Fitting a nanobody to a MarR family regulator

How does a binder hold a surface that mixes positive charge, exposed backbone and small nonpolar side chains? The site considered here, on a MarR family transcriptional regulator from Pseudonocardiaceae, poses that problem. Its arginines are long and flexible, its backbone needs precisely placed hydrogen-bond partners, and its alanines, prolines and valine call for a close fit. Every structure and binding outcome below is computed rather than measured.

The target sequence is: MNGNEKTGSPAAHPVVNHRMRAMLRAVGAGRGRVSCSSEPDLFIDGLSCGDQFAAHALAHQGLVRAARPGRPGELVPAVLTPAGQALVNPEQRSVA

The starting binder, a nanobody, is: EVQLVESGGGLVQAGGSLRLSCVASGIISSINNMAWYRQPPGNERDWVATIVYNNIDYADSVKGRFTVSRDNAKNTLYLQMNSLEPEDTATYYCWDYVNEIWGQGTLVTVSS

Computed backbone of the complex, before any changes:
């Protein structure tokens, strides 16, 4: 039945909605900054995101992170993690 | 196998200058989200500078002395280091945020 296994076990997939995916795309384009905090606020194009609960969820799920250390509350560039990059690049789907 | 290669390190007198290069290859197809770190002898790796697209940030200890730039056509990141001090002695590494890959490092030694 399963004599030809081409891929490893499926990994758990992050849960993101359309708004969160748009935030990820903006960060992936270099437009994001985050506050240095255990609950980083996200800023896109210099403006605070209206849904910081969603922004905090992105950091908590390991999809977005600060690009450098900073002082508490300091805004620093945001970058995507490899997991976050995978969510905004549809050609990077898992090979089954 | 080696996808980030730093070069340009060496021995230099205090007050001197060096230009480090970091050449990306392999799976690293862009250098839009990069950083320079350094590890002084016997110490932790310290952040030096970050370049995220056109946003460039520097550690306070190097502002005004170090400059990051890149040449996308050569897939190369640069660190121009001026007014070097003995405290700048370290192994310098480039870092790719997207792929989470470190370079092998290049040693900079600043003598007084």
């Amino acid at each position: 039945m399963n004599g030809n296994e081409k891929t490893g076990s499926p990994a758990a997939h992050p849960v993101v909605n359309h708004r969160m995916r748009a935030m990820l795309r903006a960060v992936g384009a270099g437009r994001g900054r985050v506050s240095c905090s255990s609950e980083p606020d996200l800023f896109i194009d210099g403006l605070s995101c209206g849904d910081q609960f969603a922004a905090h969820a992105l950091a908590h799920q390991g999809l977005v992170r600060a690009a450098r250390p900073g002082r508490p509350g300091e805004l620093v560039p945001a970058v995507l993690t490899p997991a976050g990059q995978a969510l905004v690049n549809p050609e990077q789907r898992s090979v089954a | 196998e080696v996808q980030l290669v730093e070069s340009g390190g060496g021995l230099v007198q205090a007050g001197g200058s060096l230009r480090l290069s970091c050449v990306a290859s392999g799976i690293i197809s862009s250098i839009n989200n990069m950083a320079w770190y350094r590890q002084p002898p016997g110490n932790e790796r310290d952040w030096v500078a970050t370049i995220v697209y056109n946003n460039i940030d520097y550690a306070d200890s190097v502002k005004g002395r170090f400059t990051v730039s890149r040449d996308n056509a050569k897939n190369t990141l640069y660190l121009q280091m001026n007014s070097l001090e003995p405290e700048d002695t370290a192994t310098y590494y480039c870092w790719d945020y997207v792929n989470e890959i470190w370079g092998q490092g290049t040693l900079v030694t600043v003598s007084s």

Residues are numbered sequentially along each chain, not by an antibody scheme. At the start, the binder's CDR2 loop contacts the target's G28 to G30, R33, A67, R68, P77 and V79. CDR3 meets the target's R65, A67, V79 and P82, and framework residue W47 lies against the target's R68 and P69. Each step makes a substitution in the best design so far, initially this one, and is compared with it.

Step 1. Does W to E at position 95, in CDR3, improve predicted binding, or is it a liability?

Result: It is predicted to be a liability. The binder's W95 only grazes the target's R65, yet with glutamate there the complex has no reliable modelled arrangement. The tryptophan may support the binder's own loop, a role that a charged side chain would fill poorly. W95 stays.

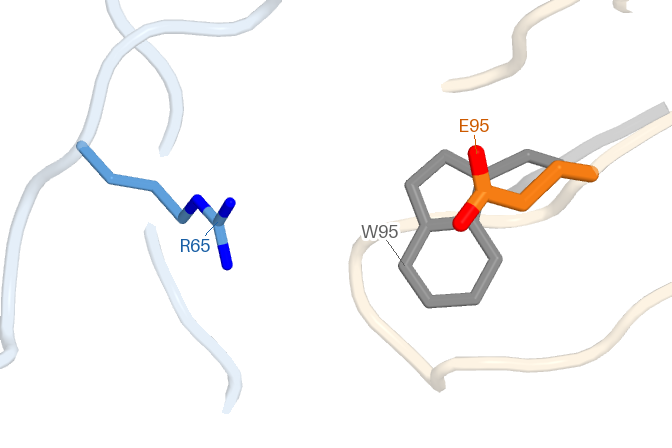
W to E at binder position 95 near the target's R65, with the old side chain gray, the new one orange and target residues blue. Throughout, dashed lines are the polar contacts of just the one model drawn; the text goes by what most predictions agree on, which may be fewer bonds.

Step 2. Which direction does predicted binding move with N to V at position 33, in CDR1?

Result: Nowhere; the prediction stays about flat. The binder's N33 just brushes the target's V79, whereas valine settles against it. Nonpolar side chains make natural neighbours, but this added contact brings no clear gain, so N33 is kept.

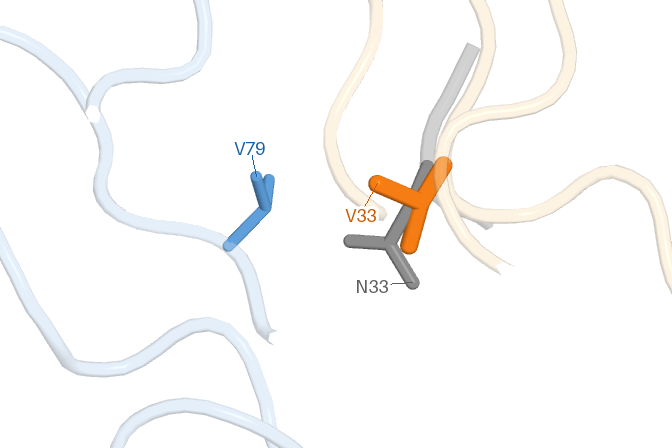
N to V at binder position 33, shown with the target's V79.

Step 3. If the best design so far acquires V to T at position 98, in CDR3, which way would binding be expected to move?

Result: Upward, most likely. The binder's V98 lightly touches the target's helical P82 and Q85. Threonine keeps only the faint touch on P82, and the binder shifts on the target. Those contacts do not explain the gain, though a hydroxyl in place of a methyl may suit a position so little covered by the target. T98 is carried forward.

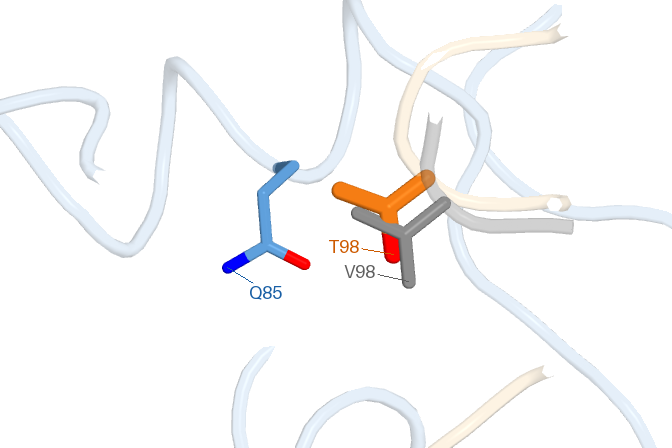
V to T at binder position 98, shown with the target's Q85.

Step 4. Is the variant with T to Q at position 98 predicted to outperform the best design so far?

Result: No, the two are predicted to perform alike. Glutamine is longer than threonine but makes the same glancing contact with the target's P82. This edge of the interface seems to accept polar side chains of different sizes. T98 remains.

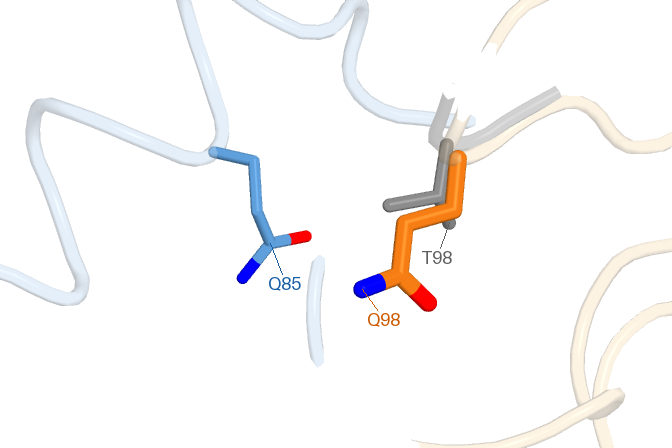
T to Q at binder position 98, shown with the target's Q85.

Step 5. Is D to W at position 57, in CDR2, worth pursuing for binding?

Result: No, it is predicted to bind far worse. At this stage the binder's D57 forms a salt bridge with the target's R68 and lies against both R68 and P77. The tryptophan variant cannot be placed on the target with confidence. Losing the negative charge while adding a bulky ring is a plausible cause. D57 is retained.

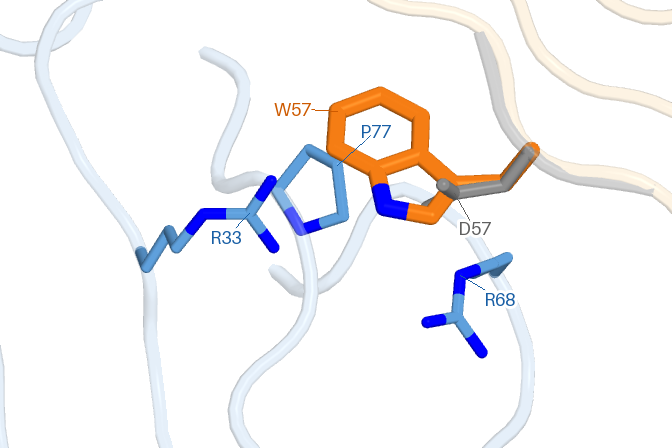
D to W at binder position 57, with the variant laid onto the earlier design's pose beside the target's R33, R68 and P77.

Step 6. Does Y to W at position 97, in CDR3, help or hinder predicted binding?

Result: It helps, and the predicted gain is large. The binder's Y97 hydrogen-bonds to the backbone of the target's A67 and rests on A67 and V79. Tryptophan gives up that bond but covers R65 as well as A67 and V79. Its broader ring probably buries more of this patch, outweighing the lost bond. W97 joins T98 in the best design so far.

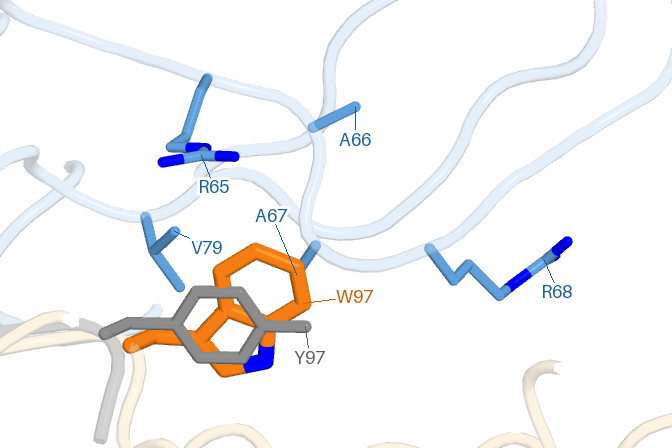
Y to W at binder position 97, shown with the target's R65, A66, A67, R68 and V79.

Step 7. Which direction does modelled binding move with T to D at position 50, in CDR2?

Result: Sharply downward, by the prediction. The binder's T50 sits against the target's A67 and hydrogen-bonds to its backbone. With aspartate, no dependable binding arrangement emerges. Threonine's hydroxyl can donate a hydrogen bond, while a carboxylate cannot and is costly to remove from water, which may explain the loss. T50 stays.

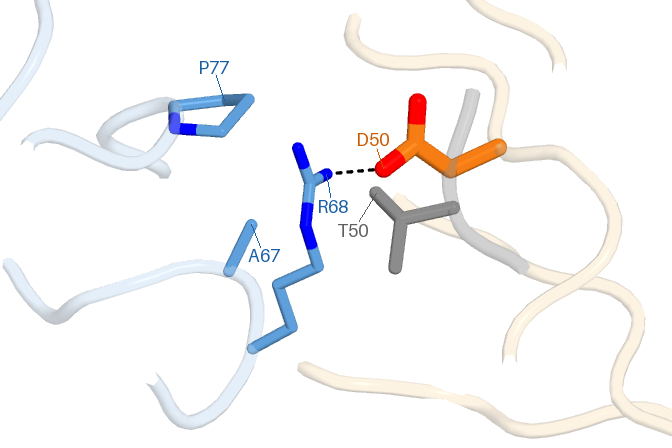
T to D at binder position 50, shown with the target's A67, R68 and P77.

Step 8. Suppose the best design so far takes on Y to G at position 53, in CDR2. Where would predicted binding go?

Result: Downward, most likely. The binder's Y53 lies across the target's G28, A29 and G30 and hydrogen-bonds to the backbone of G28. Such small residues leave the backbone accessible to a flat ring. Glycine has no side chain to offer and keeps no lasting contact with the target. Y53 is kept.

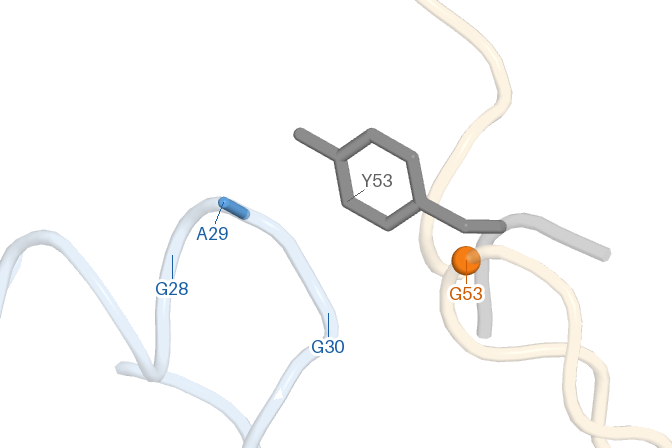
Y to G at binder position 53, shown with the target's G28, A29 and G30.

Step 9. Does the variant with W to I at position 97 outperform the best design so far in the predictions?

Result: No, it is predicted to underperform. Isoleucine still meets the target's A67 and V79, but a hydrogen bond from its backbone to R65 replaces the ring's contact with that residue. The binder also shifts: its E100 comes to rest against the target's R65, while its T50 moves against the target's R68 and loses both its hydrogen bond and its contact with A67. Nonpolar character alone appears unable to replace tryptophan's breadth. W97 remains.

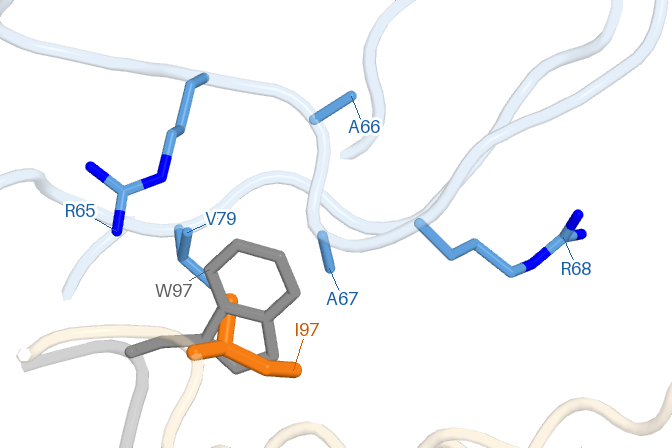
W to I at binder position 97, shown with the target's R65, A66, A67, R68 and V79.

Step 10. Is the variant with D to N at position 57 worth pursuing for binding?

Result: No, its predicted binding is much weaker. In the best design so far, D57 forms salt bridges with the target's R33 and R68. Asparagine stays against R68 and P77 but replaces the bridges with a hydrogen bond to R68, and the binder moves. Because the two side chains are nearly the same size, the result suggests that charge matters greatly at this length. D57 stays.

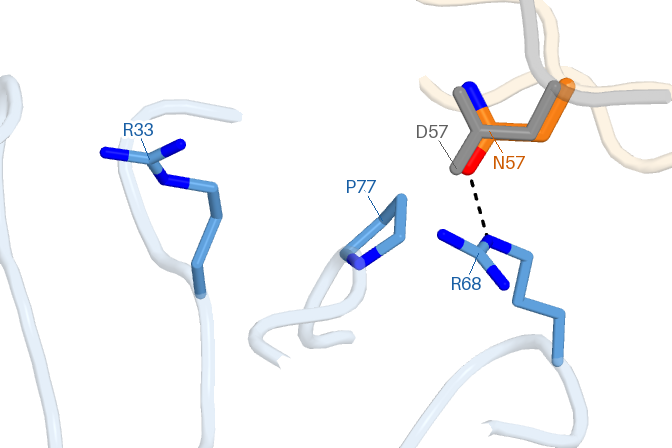
D to N at binder position 57, shown with the target's R33, R68 and P77.

Step 11. Is D to Y at position 57 expected to improve binding, or to be a liability?

Result: It is expected to be a liability. Tyrosine preserves contact with the target's R68 and P77 but forms neither of aspartate's salt bridges. An aromatic ring can lie favorably against arginine, yet here that seems insufficient compensation. D57 is kept.

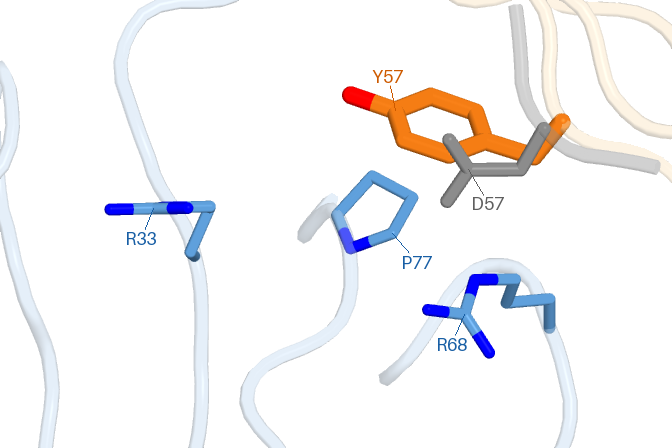
D to Y at binder position 57, shown with the target's R33, R68 and P77.

Step 12. Which way does computed binding move with D to L at position 57?

Result: Far downward, as computed. Leucine branches like aspartate, but its side chain can form neither salt bridges nor hydrogen bonds with the target's R33 and R68. The modelling finds no trustworthy placement for this variant, which is consistent with those arginines needing a polar partner. D57 remains.

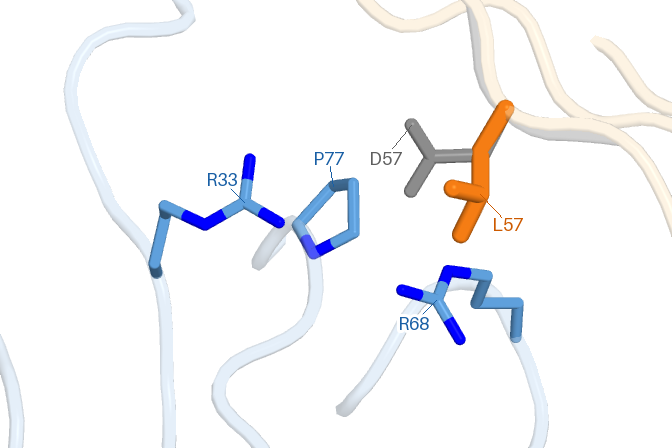
D to L at binder position 57, with the variant laid onto the earlier design's pose beside the target's R33, R68 and P77.

Step 13. If N to M at position 33 enters the best design so far, which direction would predicted binding move?

Result: Most likely downward. The binder's N33 now rests against the target's V79, and methionine keeps that contact while reaching G28 too. Meanwhile, the binder's V52 leaves the target's V79 and meets G30. Since compact valine is tolerated at position 33 in step 2, methionine's length may be what unsettles its neighbour. N33 is retained.

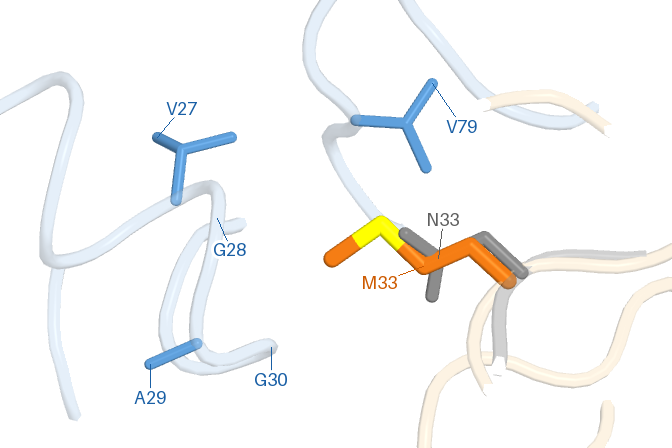
N to M at binder position 33, shown with the target's V27, G28, A29, G30 and V79.

Step 14. Is the variant with D to Q at position 57 expected to outperform the best design so far?

Result: No, they are expected to bind about equally. Glutamine trades the salt bridges for a hydrogen bond to the target's R68 and stays against R68 and P77. Asparagine makes the same contacts and fares far worse, so the contacts alone do not explain the difference. Glutamine's extra methylene may let it reach R68 without displacing the binder, offsetting the missing charge. D57 stays.

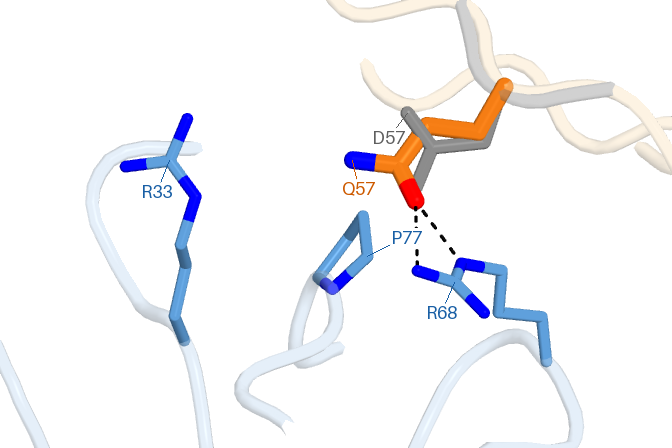
D to Q at binder position 57, shown with the target's R33, R68 and P77.

Step 15. Is V to L at position 52, in CDR2, worth pursuing for binding?

Result: No, it is predicted to bind far more weakly. The binder's V52 fits against P77 and V79 on a strand of the target. Leucine keeps P77 but exchanges V79 for A67. Both side chains are nonpolar, so shape is the likely issue: leucine is longer and branches farther from the backbone. V52 is kept.

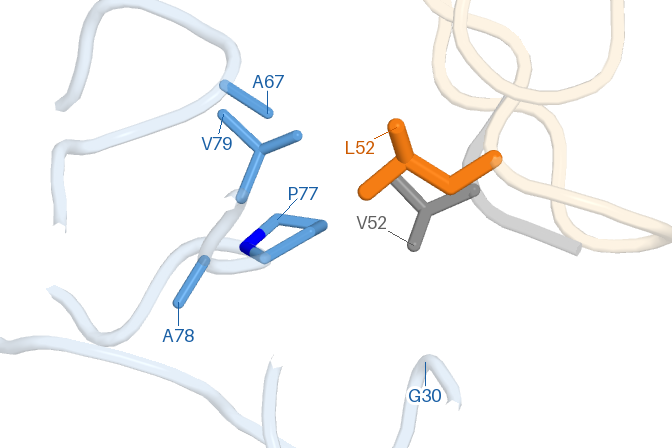
V to L at binder position 52, shown with the target's G30, A67, P77, A78 and V79.

Step 16. Does Y to N at position 53 improve modelled binding, or work against it?

Result: It works against it, with a large predicted loss. Asparagine hydrogen-bonds to the backbone of the target's A29 instead of G28, and the ring's coverage of G28 to G30 disappears. Together with the glycine variant, this suggests that the covering surface matters, although the contacts do not explain why asparagine fares worse than glycine. Y53 remains.

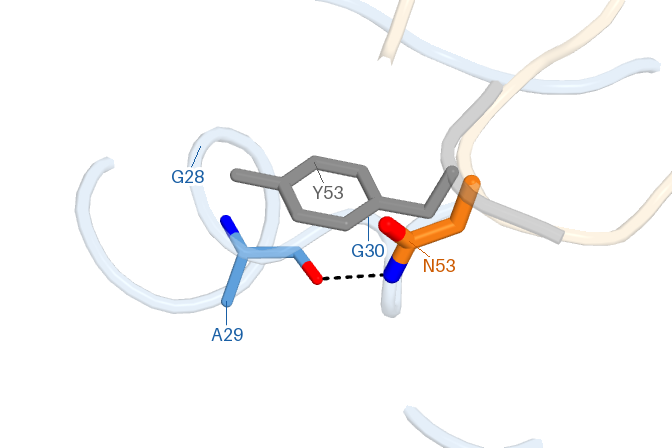
Y to N at binder position 53, shown with the target's G28, A29 and G30.

Step 17. Which direction does predicted binding move with I to V at position 27, in CDR1?

Result: Nowhere; it is essentially flat in the prediction. Neither side chain makes persistent contact with the target, so shortening this one by a carbon probably leaves the interface undisturbed. I27 stays.

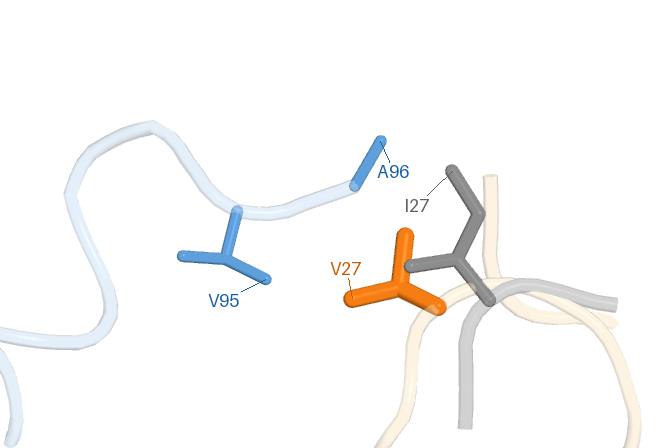
I to V at binder position 27, shown with the target's V95 and A96.

Step 18. Were the best design so far to acquire D to E at position 57, which way would binding be expected to move?

Result: Upward, most likely. Glutamate keeps aspartate's salt bridges to the target's R33 and R68, along with its contacts with R68 and P77. With the partners unchanged, the gain may come from a longer side chain meeting them more comfortably. That reading also fits glutamine's advantage over asparagine. E57 is carried forward.

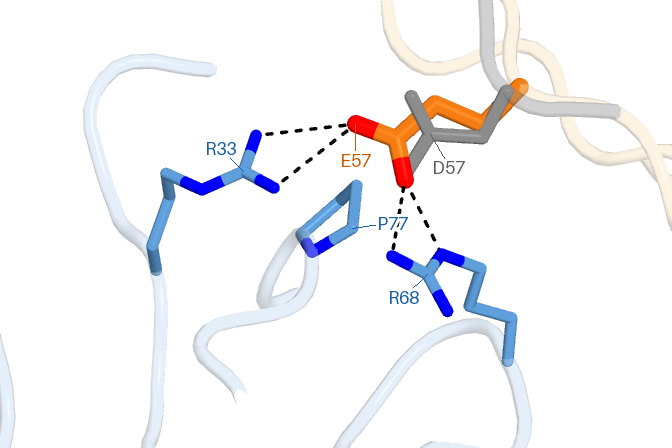
D to E at binder position 57, shown with the target's R33, R68 and P77.

The best design overall combines V to T at position 98, Y to W at position 97 and D to E at position 57. It is predicted to bind far better than the starting nanobody, and its interface is modelled with confidence.

Its sequence is: EVQLVESGGGLVQAGGSLRLSCVASGIISSINNMAWYRQPPGNERDWVATIVYNNIEYADSVKGRFTVSRDNAKNTLYLQMNSLEPEDTATYYCWDWTNEIWGQGTLVTVSS

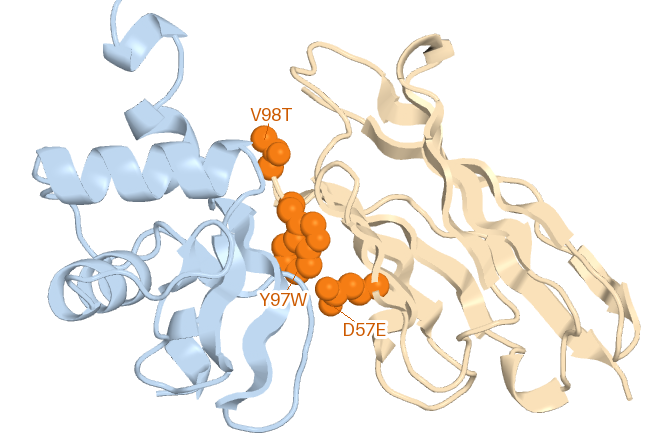
The whole final complex, with the target pale blue, the binder pale orange and the side chains that differ from the start as orange spheres.

What, then, does this target want from a binder? The predictions favor an acidic side chain with reach at binder position 57, where glutamate pairs with the target's R33 and R68. They favor broad aromatic rings at positions 97 and 53: tryptophan over the target's R65, A67 and V79, and tyrosine over its G28 to G30. Between these, compact residues appear to fit best, with threonine at 50 bonding to the backbone of the target's A67, valine at 52 against its P77 and V79, and asparagine or valine at 33 beside its V79. Position 98, at the edge, does well with polar threonine or glutamine. The binder's W47, against the target's R68 and P69, and its E100, bridging to the target's R65 and touching P82, also contribute contacts, though neither is varied here.

The predictions argue against shrinking the rings at 53 and 97, or putting leucine at 52 or methionine at 33. At 57 they disfavor nonpolar or aromatic side chains and the short, neutral asparagine. They also warn against adding acid merely because the site is rich in arginine: a carboxylate is favored at 57, where it meets arginines directly, but disfavored at 50 and 95.